# Fitting an antibody to a ParB/Sulfiredoxin domain

How can a binder cover a nonpolar patch when charged side chains and exposed backbone lie right beside it? Burying those polar groups strips away their water, so they need new partners. That was the problem posed by this site on a ParB/Sulfiredoxin domain-containing protein from Hyphomicrobiales. All structures and binding outcomes here were computed rather than measured.

The target sequence: MPYCLLPPTDLIPTEEVDARHVLELEDQIARAEYWKVPITAHKDALFIMDGHHRLAVAKRLQLKALPVVLLDYESVRVEAWRLGETITPEAIFAMARSGRKFPAKTTRHFFAAPLPECAIPLNDLRRATPP

The starting antibody Fv: VH: QVQLVQSGAEVKKPGASVKVSCKAFGYTFTDAVIHWVRQAPGQGLEWVGWIIVGQGRTRYAQKFQGRVTMTRDTSISTAYMELSRLRSDDTAVYYCARAPFEKMKIFDSWGQGTMVTVSS VL: DIQMTQSPSSVSASVGDRVTIACQASQYISNYLNWYQQRPGKAPQLLIYKASTLQSGVPSRFSGSGSGTDFTLTINSLQPEDFATYYCQQSNSIPLTFGGGTKLEIK

The two are predicted to dock like this:
């Protein structure tokens, strides 16, 4: 499945992030100097399925663009991270619509196919003019 | 039924600002995206930008970046578009249009339009 | 930005005719294409989304087809109320862009 480039500001987070995790991930990405894993988002509503910490890193690095795979929920299975909790697509849509966020590590998404790898130099993402 | 009612026509001089309102009826205002689209006389449609009403987040077409501000007041179900430093080529009908959040790039309802005339 | 090119820019036709309007995107947009009708002096109205799905309340004489870069709106058996301007719009990416329009006039 192909990815496209979108500005970080187009994406709608639905989960809080762990600040320590963001800093660790930022360091890893900056040292690698490449962006390797695209973010997944809903194709119409642009809420994030996977990649909340990566979005936070992109904002901290002031990137103009990110690689994003756009999917609908017909091709995605959703579960709760925590044992005993229930998470439905309807709950995730409601959170995205309202601008509220779940606590970190609340939702899990399982995709029908492996996500593409990308090896985009960070400088290209700093200088991009996404559509 | 879904209805968007816009403020009345405006006549402005170059350099001024205009603020157009769009009041929503018949749906939960915060569940949708409001787009603004303009149409110069005798011309086609041009996307100006959007506001995701529930979050208040905006995106603007590049040519309007720095001159346009889109806001909303959820207590009165009203969206606003303000365009500053007006020029004669800003003369157009300005439409607000609704997109359901789950289909946020598909305009399923439109306001009646607001004519903005910029002349010296 | 994705440029949308419509053809023809105008067409004259009679009630009962079949009319076909073409829309071409400057890059691949899958099926993310919508069609709008604008009657004189009125706001646009959604006819078709995702290339081929009719909006609720739209008569079945309207149909859409295509994917990738080439799209077609077809109106079977024109009615008097169908004389209007038609716009395609890509819903693939921001900025959202429209075709230049096709004015359908009575012959």
């Amino acid at each position: 499945m192909p990815y496209c480039l979108l500005p970080p500001t187009d994406l709608i987070p639905t989960e809080e992030v762990d600040a320590r995790h963001v800093l660790e991930l930022e360091d890893q990405i900056a040292r690698a100097e490449y962006w390797k894993v695209p973010i997944t988002a809903h194709k119409d509503a642009l809420f994030i399925m996977d990649g909340h910490h990566r979005l936070a890193v992109a904002k901290r690095l002031q990137l103009k663009a990110l690689p994003v795979v756009l999917l609908d929920y017909e091709s995605v299975r959703v579960e709760a991270w925590r044992l005993g909790e229930t998470i439905t697509p309807e709950a995730i849509f409601a959170m995205a619509r309202s601008g509220r966020k779940f606590p970190a590590k609340t939702t899990r998404h399982f995709f029908a196919a492996p996500l593409p790898e990308c090896a985009i130099p960070l400088n290209d993402l700093r200088r991009a003019t996404p559509p | 039924q879904v209805q968007l009612v816009q403020s009345g026509a405006e006549v402005k001089k170059p350099g001024a600002s205009v603020k157009v309102s769009c009041k929503a009826f018949g749906y939960t205002f915060t569940d949708a995206v409001i787009h603004w689209v303009r149409q110069a006389p005798g011309q086609g449609l041009e996307w100006v930008g959007w506001i995701i009403v529930g979050q208040g987040r905006t995106r603007y077409a590049q040519k309007f970046q720095g001159r346009v501000t889109m806001t909303r007041d959820t207590s009165i179900s009203t969206a606003y578009m303000e365009l500053s430093r007006l020029r004669s080529d800003d003369t157009a009908v300005y439409y607000c249009a609704r997109a359901p959040f789950e289909k946020m790039k598909i305009f399923d309802s439109w306001g009646q339009g607001t004519m903005v005339t910029v002349s010296s | 930005d994705i440029q949308m090119t419509q053809s023809p820019s105008s067409v004259s036709a009679s009630v009962g005719d079949r009319v076909t309007i073409a829309c071409q995107a400057s890059q691949y947009i899958s099926n993310y294409l919508n069609w709008y009708q604008q009657r004189p002096g009125k706001a646009p109205q959604l006819l078709i989304y995702k290339a081929s799905t009719l909006q609720s309340g739209v008569p079945s004489r309207f149909s859409g087809s295509g994917s990738g870069t080439d799209f077609t709106l077809t109106i079977n058996s024109l009615q008097p109320e169908d004389f209007a301007t038609y716009y395609c719009q890509q819903s693939n990416s921001i900025p959202l862009t429209f075709g230049g329009g096709t004015k359908l006039e009575i012959k």

H: and L: mark the antibody's heavy and light chains, and target residues have no prefix. Numbering is sequential along each chain. Each mutant was built on the current lead, initially the starting design, and compared with it.

## The heavy-chain loops

The first mutant combined R to Q at position H:57 with F to Q at position H:101, and its predicted effect on binding was strongly unfavorable. H:R57 had hydrogen bonded to the backbone of T9 and L11, while H:F101 rested against I12, A45, A96 and R97. The mutant could not be placed reliably on the target. Losing either arginine's reach or the nonpolar ring might have been responsible.

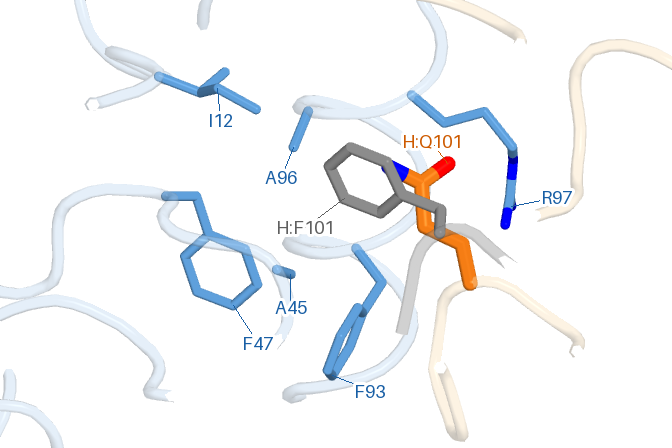
F to Q at position H:101, with the old side chain gray, the new one orange, and target residues including I12, A45 and F93 blue. Here and below, any dashes link polar atoms that lie close in one sampled model; the text follows the consensus of the predictions, so the two can differ.

The variant with T to D at position H:30 showed poorer predicted binding. The threonine, in CDR-H1, had only grazed R97, and the new complex was uncertain, so the contacts did not explain the decline.

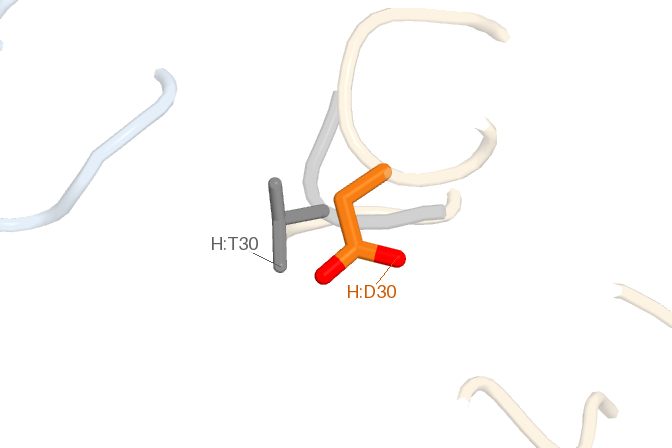
T to D at position H:30, with no target residue near enough to draw.

With R to Y at position H:57, the antibody was predicted to perform far worse than the current lead. No dependable binding geometry emerged. Arginine is a flexible donor well suited to backbone carbonyls, and a stiff tyrosine probably could not reproduce its bonds to T9 and L11.

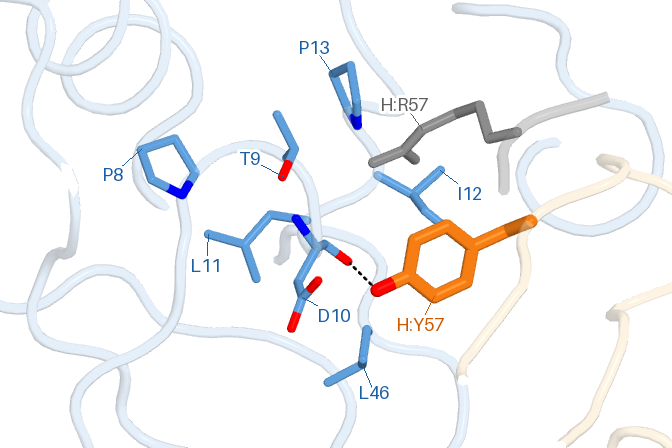
R to Y at position H:57, beside target residues P8 through P13 and L46.

## CDR-H3 and its neighbors

For W to S at position H:50, F to L at position H:101 and K to D at position L:50, the computed verdict was strongly unfavorable. H:W50 had leaned on L46, and L:K50 had paired with D44 despite the nearby positive charge of K43. Shrinking both aromatic side chains may have cost packing, but the mutant's placement was too uncertain to tell.

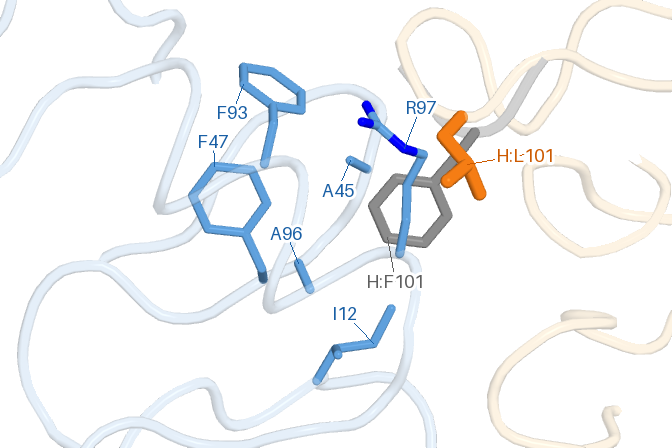
F to L at position H:101, laid onto the earlier pose near target residues I12, A45 and F93.

Much poorer binding was predicted for F to G at position H:101, E to Y at position H:102 and Y to R at position L:32. These replacements removed the ring lying against A45 and A96, the glutamate touching F93 and the tyrosine against K43. No clear pose resulted. An empty space at H:101 and repulsion from K43 were both plausible causes.

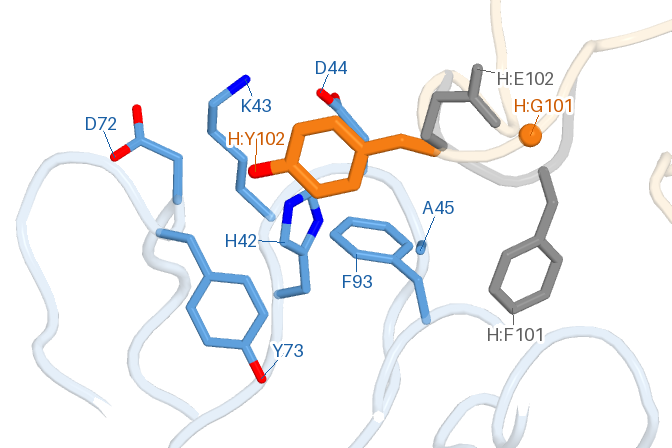
F to G at position H:101 and E to Y at position H:102, laid onto the earlier pose with target residues including K43, A45 and F93.

A mutant carrying G to A at position H:54, K to S at position H:105 and Y to S at position L:32 was expected to perform worse than the current lead. H:G54 had only brushed R97 and S98, as H:K105 had L46. The tyrosine's packing on K43 was the most obvious thing to lose, though no trustworthy complex confirmed this.

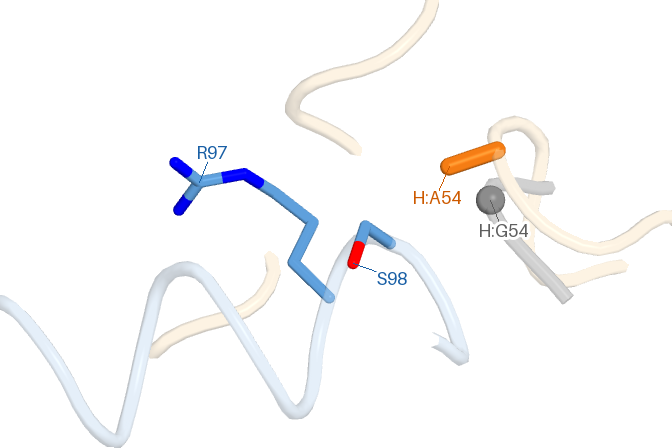
G to A at position H:54, near target residues R97 and S98.

F to Y at position H:101 was evaluated next, and the prediction was favorable. The ring kept its contacts with A45, A96 and R97 and exchanged I12 for F93 as the antibody shifted. D44 now formed its salt bridge with H:K105 instead of L:K50, H:R57 moved a backbone bond from L11 to D10, and H:Q55 left G99. Tyrosine seemingly preserved the aromatic packing while its hydroxyl encouraged a different seating. This mutant became the current lead.

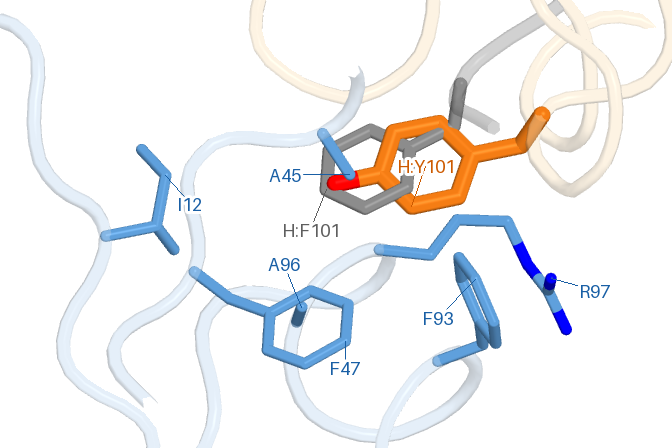
F to Y at position H:101, among target residues I12, A45, F47, F93, A96 and R97.

## Around the target's K43 and R97

The variant with D to H at position H:31, E to G at position H:102 and Y to E at position L:32 showed much poorer computed binding. In the current lead, both H:D31 and H:E102 formed salt bridges with R97, while L:Y32 touched K43 and hydrogen bonded to D72. The new arrangement was unresolved, but depriving R97 of its acidic partners was a likely cost.

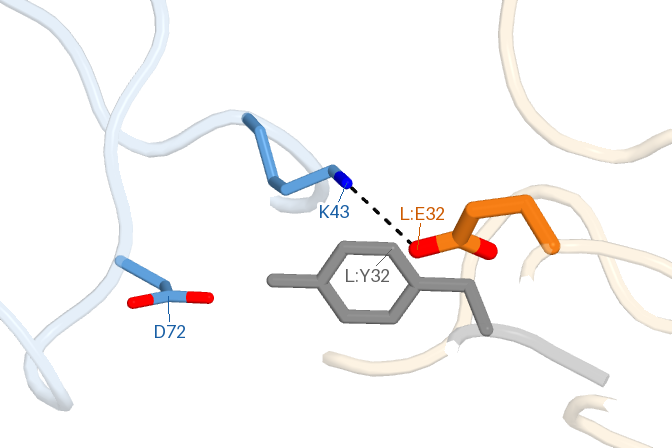
Y to E at position L:32, near target residues K43 and D72.

E to W at position H:102 with K to E at position L:50 was predicted to perform far worse than the current lead. H:E102 had lain against F93 and paired with R97, and L:K50 had by now paired with E74. Neither replacement had the charge to keep its salt bridge, which may be why no convincing complex appeared.

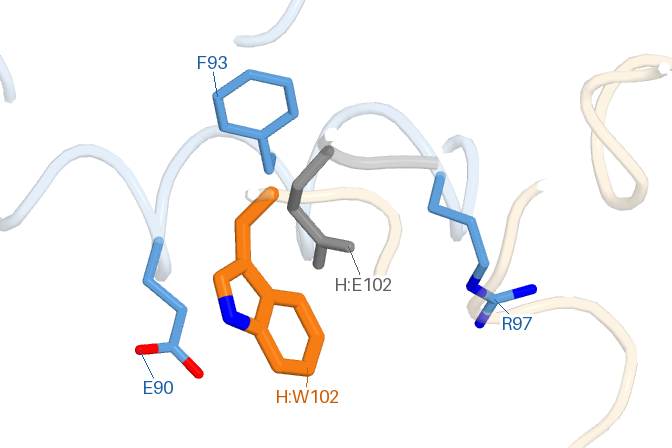
E to W at position H:102, near target residues E90, F93 and R97.

The prediction for K to F at position H:105, Y to L at position L:32 and N to Y at position L:92 was strongly unfavorable. The original residues had supplied a salt bridge to D44, a hydrogen bond to D72 and a main-chain bond to K43, respectively. The mutant's contacts could not be established, but greasier side chains presumably suited this charged region poorly.

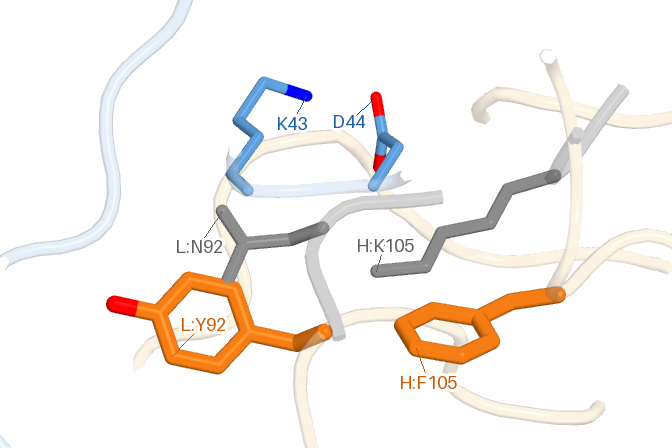
K to F at position H:105 and N to Y at position L:92, beside target residues K43 and D44.

## The surface around A96

Modelled binding was much poorer with Q to F at position H:55, Y to H at position H:101 and S to G at position L:91. H:Q55 had bonded to the backbone of A96, which a phenylalanine side chain cannot do, and histidine offered F93 a smaller, more polar ring. L:S91 had bonded to K43 through its backbone, which glycine might have loosened. With no reliable structure, these remained guesses.

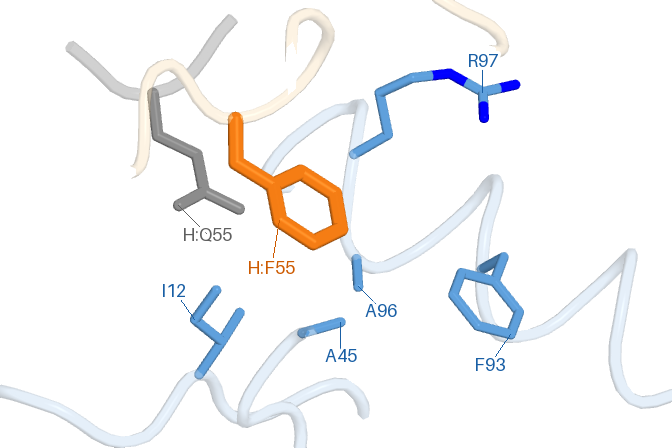
Q to F at position H:55, with target residues including I12, A96 and R97.

Q to N at position H:55 with Y to D at position L:32 was predicted to outperform the current lead. The shorter amide kept the bond to A96, and the residue added packing and a backbone-to-backbone hydrogen bond with R97. L:D32 traded tyrosine's contacts with K43 and D72 for a salt bridge to K43. Elsewhere, H:W50 met L46 again, H:K105 stopped packing against D44, and H:R57 returned from D10 to L11, coming near the like charge of K59. A closer backbone fit, better charge pairing or both could have helped, and both replacements were carried forward.

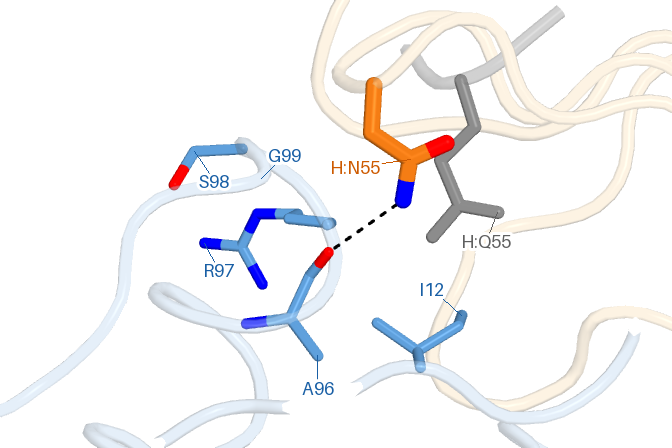
Q to N at position H:55, beside target residues I12 and A96 through G99.

For G to A at position H:54, Y to E at position H:101 and D to R at position L:32, the computed effect was strongly unfavorable. H:G54 had made little contact, but H:Y101 had nestled among I12, A45, F93, A96 and R97 and bonded to the backbone of A45. No stable placement was identified. Putting a charge on that largely nonpolar patch probably hurt, as might facing K43 with arginine.

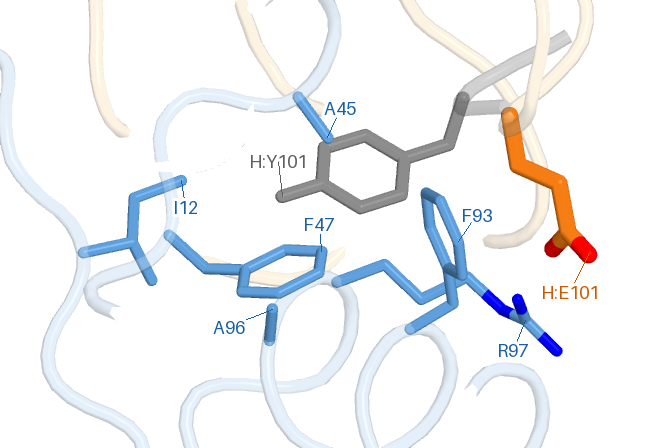
Y to E at position H:101, laid onto the earlier pose near target residues A45, F93 and A96.

The variant with N to W at position H:55 and R to L at position H:57 showed much poorer predicted binding. Both original residues had gripped target backbone, H:N55 at A96 and R97, and H:R57 at T9 and L11. Bulky tryptophan and nonpolar leucine were unlikely to match that geometry, and the pose was left in doubt.

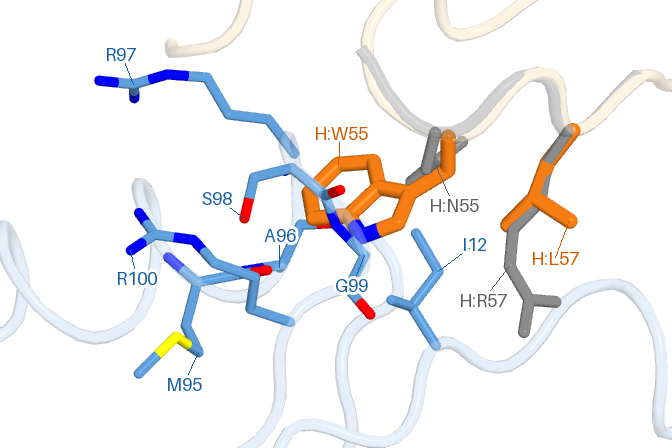
N to W at position H:55 and R to L at position H:57, laid onto the earlier pose near target residues I12 and M95 through R100.

Y to Q at position H:101 was expected to perform far worse than the current lead. Of the tyrosine's partners, glutamine kept only R97. The antibody shifted, with H:W50 moving from L46 to D44, H:R57 switching from L11 to D10, and the backbone of H:T30 bonding to R97. These new contacts apparently could not make up for the missing ring.

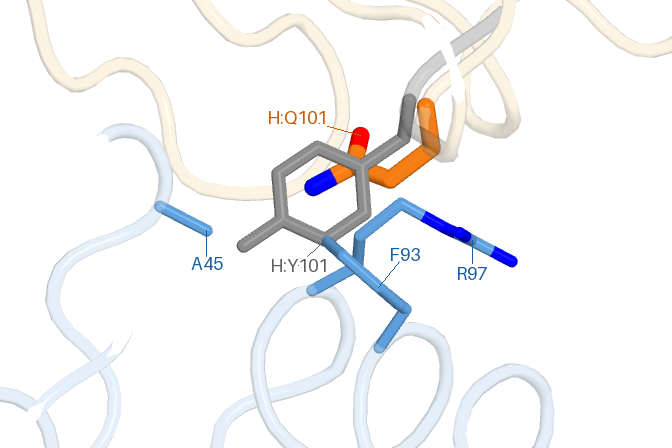
Y to Q at position H:101, with the old binder laid onto the new pose near target residues A45, F93 and R97.

## CDR-H1 and the edges of the site

D to Y at position H:31, N to Q at position H:55 and Y to M at position H:101 together drew a strongly unfavorable prediction. They removed a salt-bridge partner of R97, lengthened the amide beside A96 and exchanged the ring for a flexible chain. Any of these could have contributed, and the modelled complex was too doubtful to separate them.

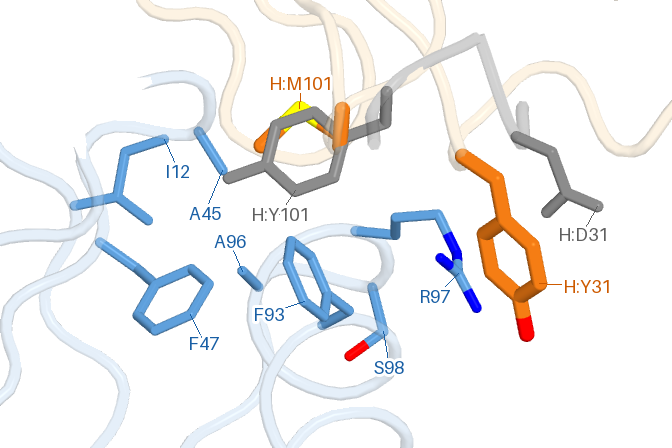
Y to M at position H:101 and D to Y at position H:31, with target residues including A45, F93 and R97.

The variant with D to E at position H:31, R to M at position H:59 and I to V at position L:94 showed better predicted binding. H:E31 rested against R97 without aspartate's salt bridge. H:M59 still touched D10 but gave up arginine's salt bridge to it and its bond to the backbone of P131. L:I94 had skimmed P131, whereas valine made no consistent contact. Meanwhile, H:K105 regained packing and a salt bridge with D44. That may have helped, but with polar contacts also lost, the improvement was not clearly explained. All three replacements were kept.

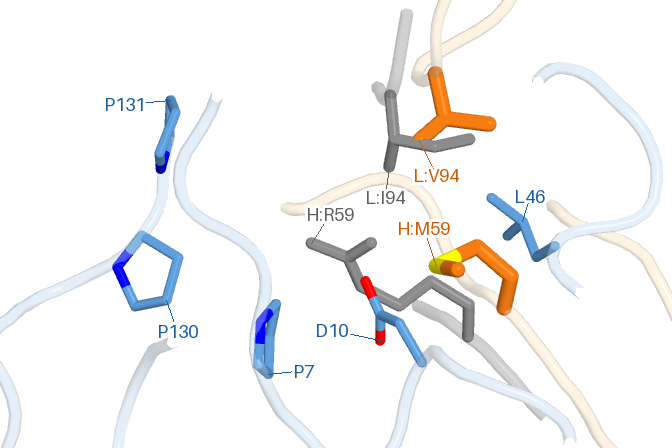
R to M at position H:59 and I to V at position L:94, near target residues P7, D10, L46, P130 and P131.

## The whole interface

That mutant was the best design overall, with a confidently modelled interface and far better predicted binding than the start. Its accumulated replacements were H:E31, H:N55, H:M59, H:Y101, L:D32 and L:V94.

The final sequence: VH: QVQLVQSGAEVKKPGASVKVSCKAFGYTFTEAVIHWVRQAPGQGLEWVGWIIVGNGRTMYAQKFQGRVTMTRDTSISTAYMELSRLRSDDTAVYYCARAPYEKMKIFDSWGQGTMVTVSS VL: DIQMTQSPSSVSASVGDRVTIACQASQYISNDLNWYQQRPGKAPQLLIYKASTLQSGVPSRFSGSGSGTDFTLTINSLQPEDFATYYCQQSNSVPLTFGGGTKLEIK

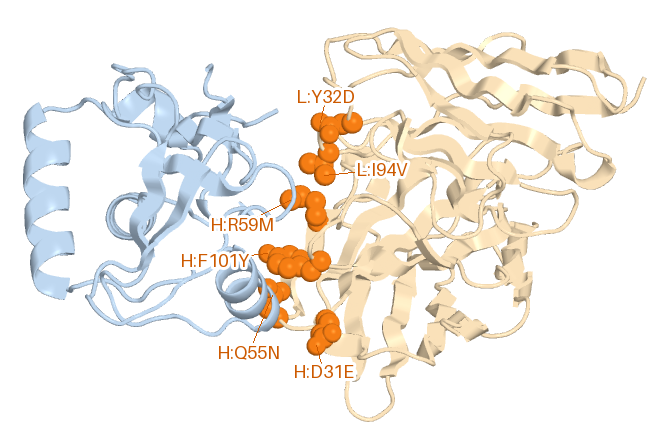
The final complex, with the target pale blue, the binder pale orange and side chains that differ from the start as orange spheres.

The predictions most clearly favored tyrosine at H:101, covering A45, F93, A96 and R97, and arginine at H:57, bonding to the backbone of T9 and L11. Single replacements supported both choices, as well as threonine over aspartate at H:30.

Evidence from combined replacements was less direct. It favored a short amide at H:55 and complementary charges around the ring: H:E102 for R97, H:K105 for D44 and L:D32 for K43. H:W50 against L46 and the unvaried H:M104 against D44 and A45 added packing, while salt bridges at H:31 and H:59 appeared dispensable. The predictions disfavored designs that gave up the large ring at H:101, put hydrophobic residues in place of the backbone-binding ones in CDR-H2, removed the charges at H:102 or H:105, or pointed an arginine from L:32 toward K43.